# Fitting a minibinder to a charged sheet on a GNAT acetyltransferase

This site on a GNAT family acetyltransferase from Micrococcales mixes acidic, basic and nonpolar side chains around an exposed β-strand. The chemical problem is to cover that surface while compensating its polar groups for the water they lose.

Target: MTEPSAGPALEIVLDAGSVGADDAVAAMHRAFAEYTAKGQMSGALLETAESLREEIAAGERIALVRLDGEAVAVAKHHPASDGTLYFGRLGVVPEARGRGIAAALVRALRAGAHAEGLAGLSCLVRAEEDGNIAVYERLGMRVTGRGERVSRTGATLAVVEMRDA

Starting minibinder, 85 residues: MSFEAKVEQLRREGYEVEVPPSPYWKILVVRLERDLSAVFKIFPDGEVSIFKFERGDQVFEEREVSPEAAEKARRIARRLVRLFS

The two are predicted to dock like this:
Amino acid sequence: MTEPSAGPALEIVLDAGSVGADDAVAAMHRAFAEYTAKGQMSGALLETAESLREEIAAGERIALVRLDGEAVAVAKHHPASDGTLYFGRLGVVPEARGRGIAAALVRALRAGAHAEGLAGLSCLVRAEEDGNIAVYERLGMRVTGRGERVSRTGATLAVVEMRDA
Amino acid sequence: MSFEAKVEQLRREGYEVEVPPSPYWKILVVRLERDLSAVFKIFPDGEVSIFKFERGDQVFEEREVSPEAAEKARRIARRLVRLFS
Repeated sequence: MTEPSAGPALEIVLDAGSVGADDAVAAMHRAFAEYTAKGQMSGALLETAESLREEIAAGERIALVRLDGEAVAVAKHHPASDGTLYFGRLGVVPEARGRGIAAALVRALRAGAHAEGLAGLSCLVRAEEDGNIAVYERLGMRVTGRGERVSRTGATLAVVEMRDA
Repeated sequence: MSFEAKVEQLRREGYEVEVPPSPYWKILVVRLERDLSAVFKIFPDGEVSIFKFERGDQVFEEREVSPEAAEKARRIARRLVRLFS
């Protein structure tokens, strides 16, 4: 008697829609909670399910990763005027890190961008977070510019723009 | 308040604002001085980035403009966050 095949352990949905907003916000809060402990406020922590649904209605899309049915990673994304798919707020909950989930999500977003006829991905990364920049560089992105981002609290953060090579 | 009403509010406050076409996120080009503008991206969540400055056809990064222009752009970005949040 053969064992039943295992069901999928990892599910990636590139457009979870408004029905996924509660799960997305919960994952976002967990993934970004460490910034509060580091004395760094992230706009992701100010997100609510209602605010995310408003963003979705305005054209933002939510990618959601589930591991055995649990939401463990999230990203926001939308087509940008420069021909890329912009993604932001990409985070993996702490208990799911170290499993290649961020890489899988980036690759899925990239495939989605090409399927829409876009040239690839773009994102913003905090300039002082060399580890995050290195992760995206290993995934085939490169730094293409420098700038600033002003959060909803009025704080200014130095950022770099990254794009697919 | 609609996006258009917010842009009109900025104009009433004295900002010289242009709105290039964009289907998903909003880009505002705001004049800082006679021939220099800052380009702002308004994210769907109301956060604002400043990535470039324009003088005619030329594009500059923050480090390539005067500290005064960069600071003015930051003040404008904070106003935009309050308006679009």

All structures and outcomes here are computed predictions, with no experiment behind them. Each variant is compared with its parent, the best design up to that point.

## 1. Y24V+W25L

In a binder loop, Y24 rests on target P79, and W25 lies against target H78, A80 and Y86. The variant ranks worse than the start. It yields no reliable bound model, so contacts cannot explain the result, and neither swap can be singled out.

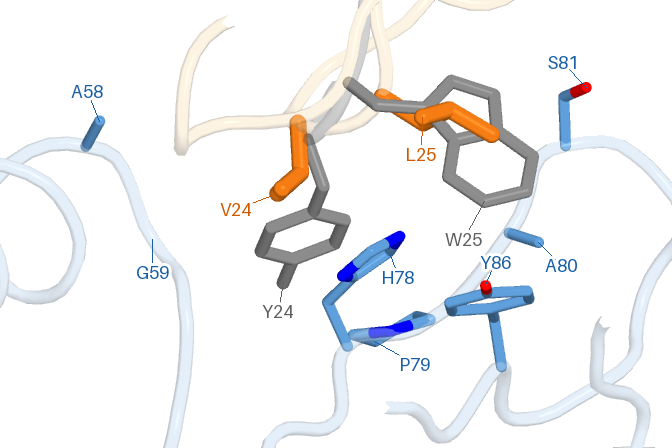
Y24V+W25L, with old side chains in gray, new ones in orange, and target residues including H78, P79, A80 and Y86 in blue. These views use one predicted model apiece and draw its polar contacts as dashes; a bond that most other predictions lack is treated as absent in the text.

## 2. P44D+F51H

Binder loop residue P44 touches target E55, E60 and H78, while F51, in another loop, meets target L124, V159 and E161. Computed binding goes down sharply, and the start remains the parent. The binder's placement is uncertain, but an aspartate near two glutamates could be repelled, and histidine may suit the partly nonpolar patch poorly.

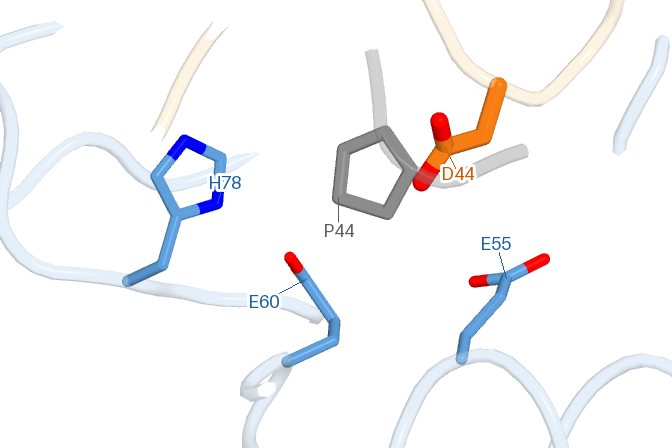
P44D beside target E55, E60 and H78.

## 3. F43Q+R78Y

F43, on the binder's third strand, sits against target Y86 and R149. R78, on its second helix, only grazes target V150, G154 and T156. The pair is predicted to be severely damaging. No dependable complex emerges; lost aromatic packing at position 43 is a plausible cause, though R78Y may contribute.

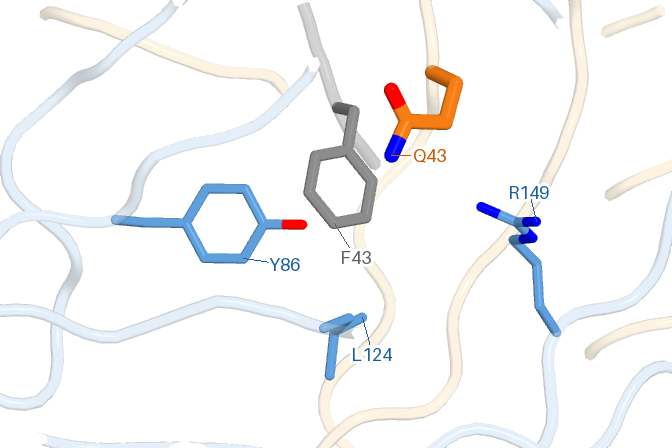
F43Q with target Y86, L124 and R149.

## 4. W25E

This swap puts a carboxylate in place of the indole that covers target H78, A80 and Y86. Predicted binding is greatly improved, and the variant becomes the parent. E25 still touches A80 and adds hydrogen bonds to the backbone and side chain of target S81. This corner seems better served by a hydrogen-bond acceptor than by a broad ring.

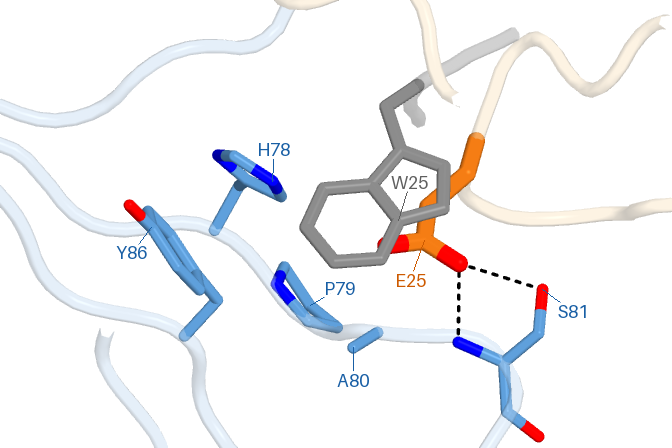
W25E near target H78, A80, S81 and Y86.

## 5. I50K

I50, on the binder's fourth strand, pairs backbone to backbone with target E148. With lysine here, the design ranks worse. The pairing survives and K50 adds a salt bridge to E148, but binder E62 loses contact with E148, as does binder A77 with target V150. The new ion pair may not repay those losses or the removal of a good strand former.

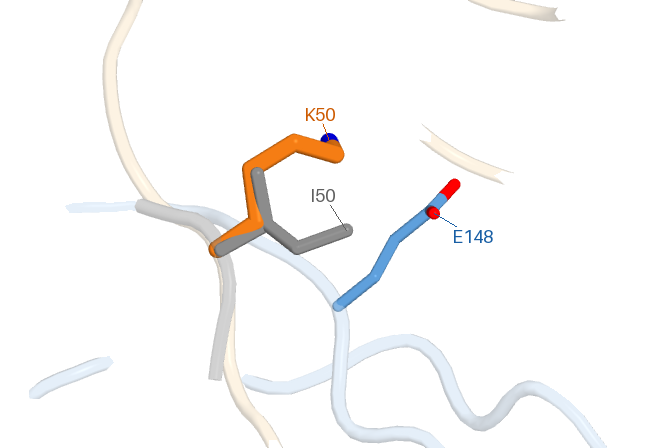
I50K next to target E148.

## 6. P44F+E62I

In the parent, P44 contacts target E55 and E60, and binder loop residue E62 lies against the like-charged target E148. Computed binding goes up, so both swaps are carried forward. F44 spreads across target E55, A58, G59, E60 and H78, while I62 keeps the E148 contact without the charge. Binder E61 also gains a hydrogen bond to the backbone of target R146. Broader packing and relieved repulsion could both contribute.

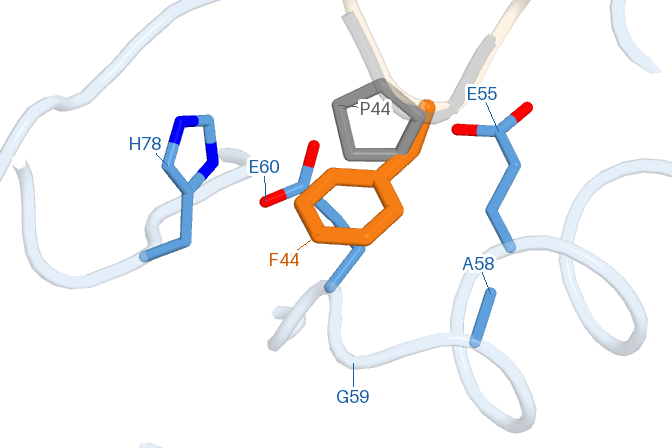
P44F among target E55, A58, G59, E60 and H78.

## 7. F43I

Binder F43 now nestles among target Y86, L124 and R149. The isoleucine variant ranks far worse. Of those partners, I43 reaches only R149. Binder F44 shifts its contacts, and binder K41 loses its hydrogen bond to target H78. Hydrophobicity alone appears insufficient, and the ring's shape probably helps seat its neighbours.

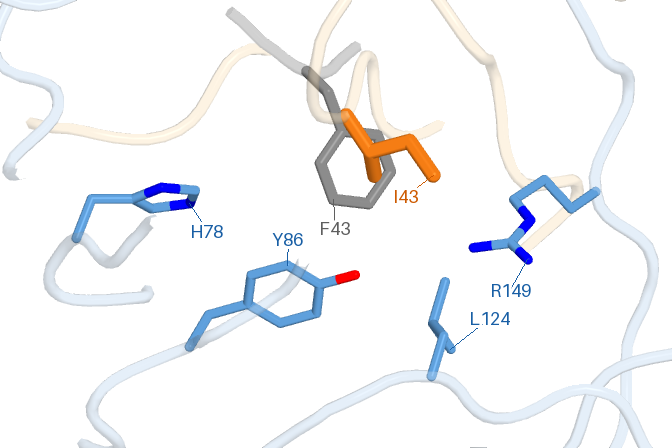
F43I with target H78, Y86, L124 and R149.

## 8. F44R+E61F

Binder F44 covers the target patch around E55, E60 and H78. Binder E61 touches target G145 and bonds to the backbone of R146. Predicted binding is reduced. R44 makes a salt bridge to target E60 and a hydrogen bond to the A58 backbone but leaves H78, while F61 retains only G145. Either loss might outweigh the added polar contacts.

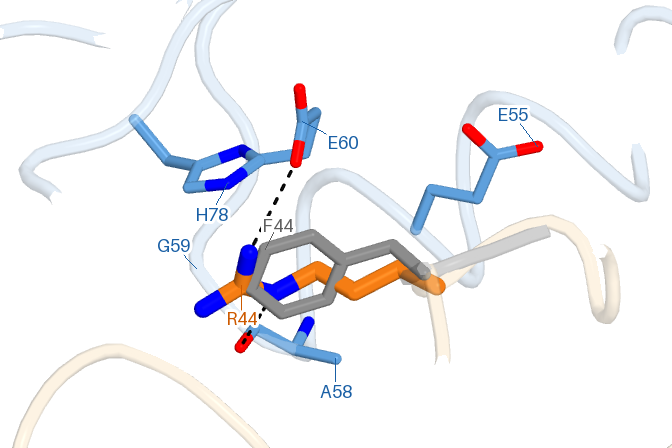
F44R against target E55, A58, G59, E60 and H78.

## 9. V48L

V48, on the binder's fourth strand, shares a backbone hydrogen bond with target V150. The swap is predicted to be damaging. L48 keeps that bond and adds packing against V150, yet binder E47 no longer packs against target R149, and binder E61 loses its bond to target R146. The longer side chain may nudge the paired strands out of their preferred fit.

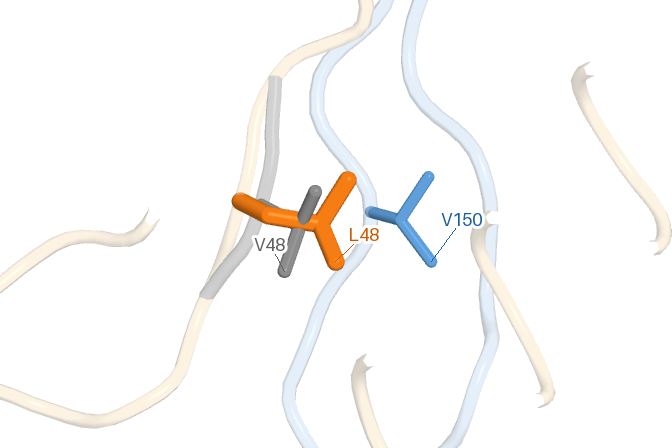
V48L alongside target V150.

## 10. E47W+E61Q

Binder E47, also on the fourth strand, forms salt bridges with target R89 and R149 and touches S151. Binder E61 contacts target G145 and R146. Computed binding goes down steeply. W47 lies along target R149, S151, R152 and L157 but cannot replace the salt bridges, and Q61 lets go of R146. The lost charge pairing is a likely cost, although this variant does not separate the swaps.

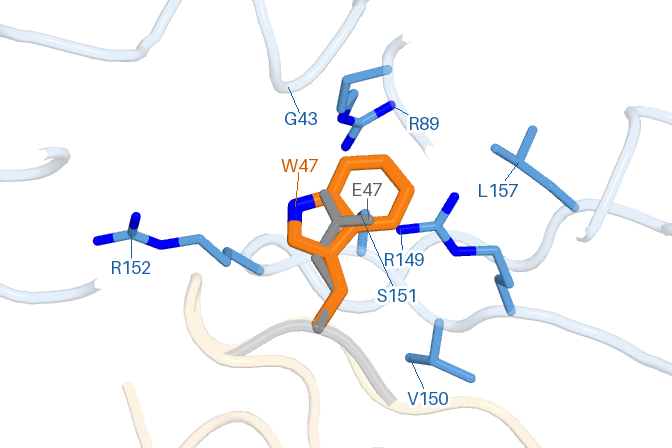
E47W amid target R89, R149, S151, R152 and L157.

## 11. K41I

From the binder's third strand, K41 makes a hydrogen bond to target H78. This single swap ranks far worse than the parent. I41 finds no lasting contact with the target, which suggests that lysine's reach and polar tip are what matter here.

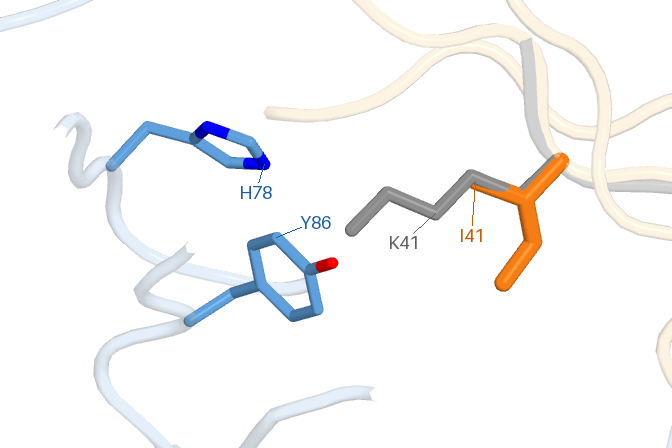
K41I near target H78 and Y86.

## 12. F43W+D45Y

Binder F43 contacts target Y86, L124 and R149. Binder loop residue D45 forms salt bridges with target K76 and R89, close to the target's own E47. Together the swaps are predicted to be highly damaging. W43 loses R149, Y45 merely leans on R89, and binder F44 slips off target A58, G59 and E60. Extra bulk, the missing carboxylate or both may be responsible.

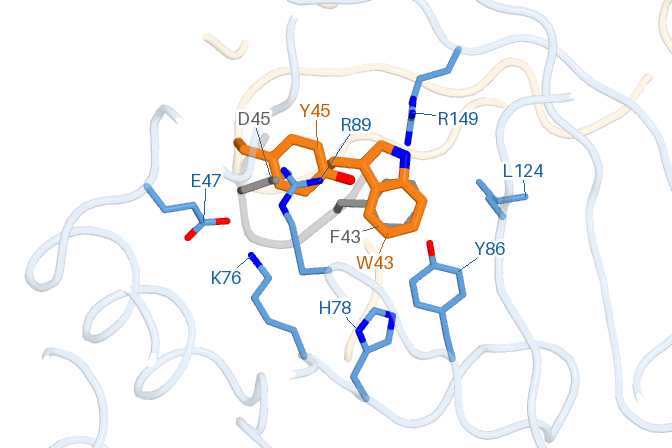
F43W+D45Y with target K76, Y86, R89, L124 and R149.

## 13. F44A+E47L

Binder F44 supplies broad packing around target E55 and E60, and binder E47 pairs with target R89 and R149. Predicted binding is greatly reduced. A44 reaches only E55, while L47 touches target R149 and S151 without any salt bridge. Packing and charge pairing disappear together, so their shares of the cost are unknown.

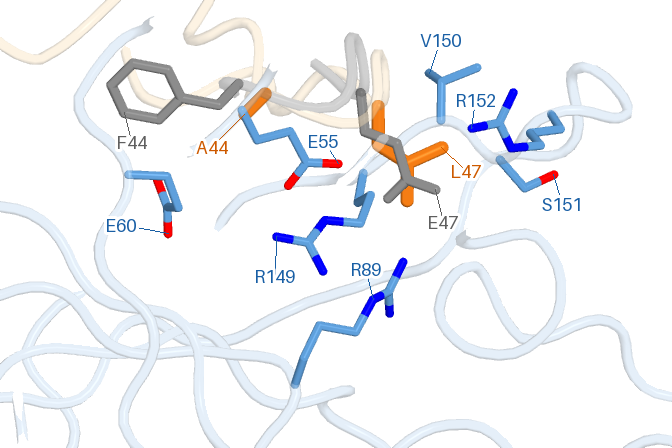
F44A+E47L beside target E55, E60, R89, R149 and S151.

## 14. E47F

Here the binder glutamate that links target R89 and R149 is changed alone. The variant ranks worse, and the parent stands. F47 contacts target G43, R149, S151 and R152, but that packing apparently cannot make up for a carboxylate between two arginines. The tryptophan and leucine variants fit the same reading.

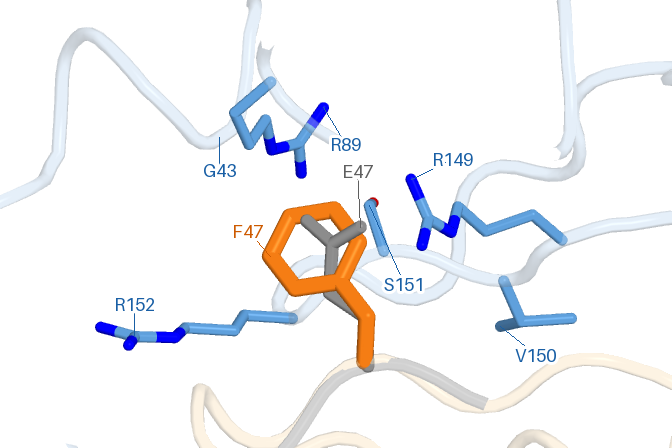
E47F among target G43, R89, R149, S151 and R152.

## 15. I50V+F51M

Binder I50 pairs with the backbone of target E148, and in this parent F51 touches only target E161. The combination is predicted to be advantageous, and both swaps are kept. V50 preserves the backbone bond, M51 reaches target L124, R146, G147, V159 and E161, and binder S49 now meets target R149. Flexible methionine may follow this surface better than a rigid ring, though valine could also help.

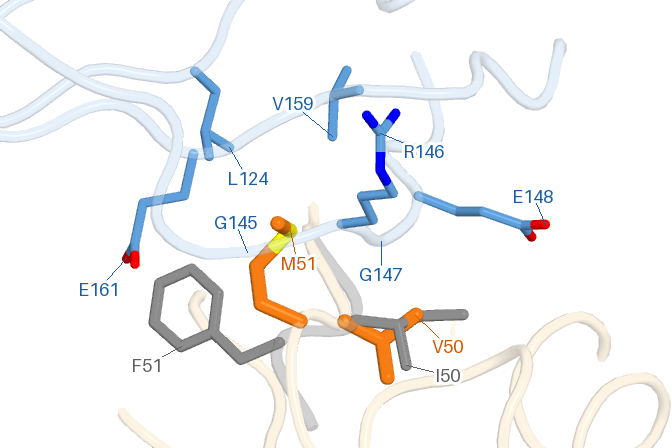
I50V+F51M with target L124, R146, G147, E148, V159 and E161.

## The resulting design and what the target favors

The best design overall is variant 15, which carries W25E+P44F+I50V+F51M+E62I and ranks far better than the start.

Final sequence: MSFEAKVEQLRREGYEVEVPPSPYEKILVVRLERDLSAVFKIFFDGEVSVMKFERGDQVFEIREVSPEAAEKARRIARRLVRLFS

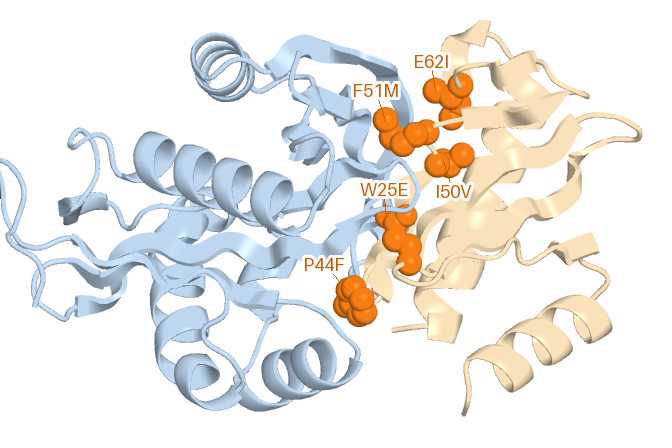
The final complex, with the target in pale blue, the binder in pale orange, and side chains that differ from the start as orange spheres.

The predictions favor a binder strand that pairs with the backbone of target E148 and V150, using compact β-branched residues at binder positions 48 and 50. Around it they favor matched polar groups: binder E47 between target R89 and R149, binder K41 reaching target H78, and binder E25 bonding to target S81. Binder D45, facing target K76 and R89, fits this pattern, though it is never changed alone.

For packing, the models prefer phenylalanine at binder position 43. They also favor phenylalanine at 44, methionine at 51 and an uncharged isoleucine at 62, with E61 retained beside target R146, although that evidence comes from paired swaps.

They argue against trading the binder's polar anchors at 41 and 47 for hydrophobic groups, reshaping the ring at 43, or lengthening the side chains at 48 and 50. An added contact tends to help predicted binding only when the key existing interactions stay in place.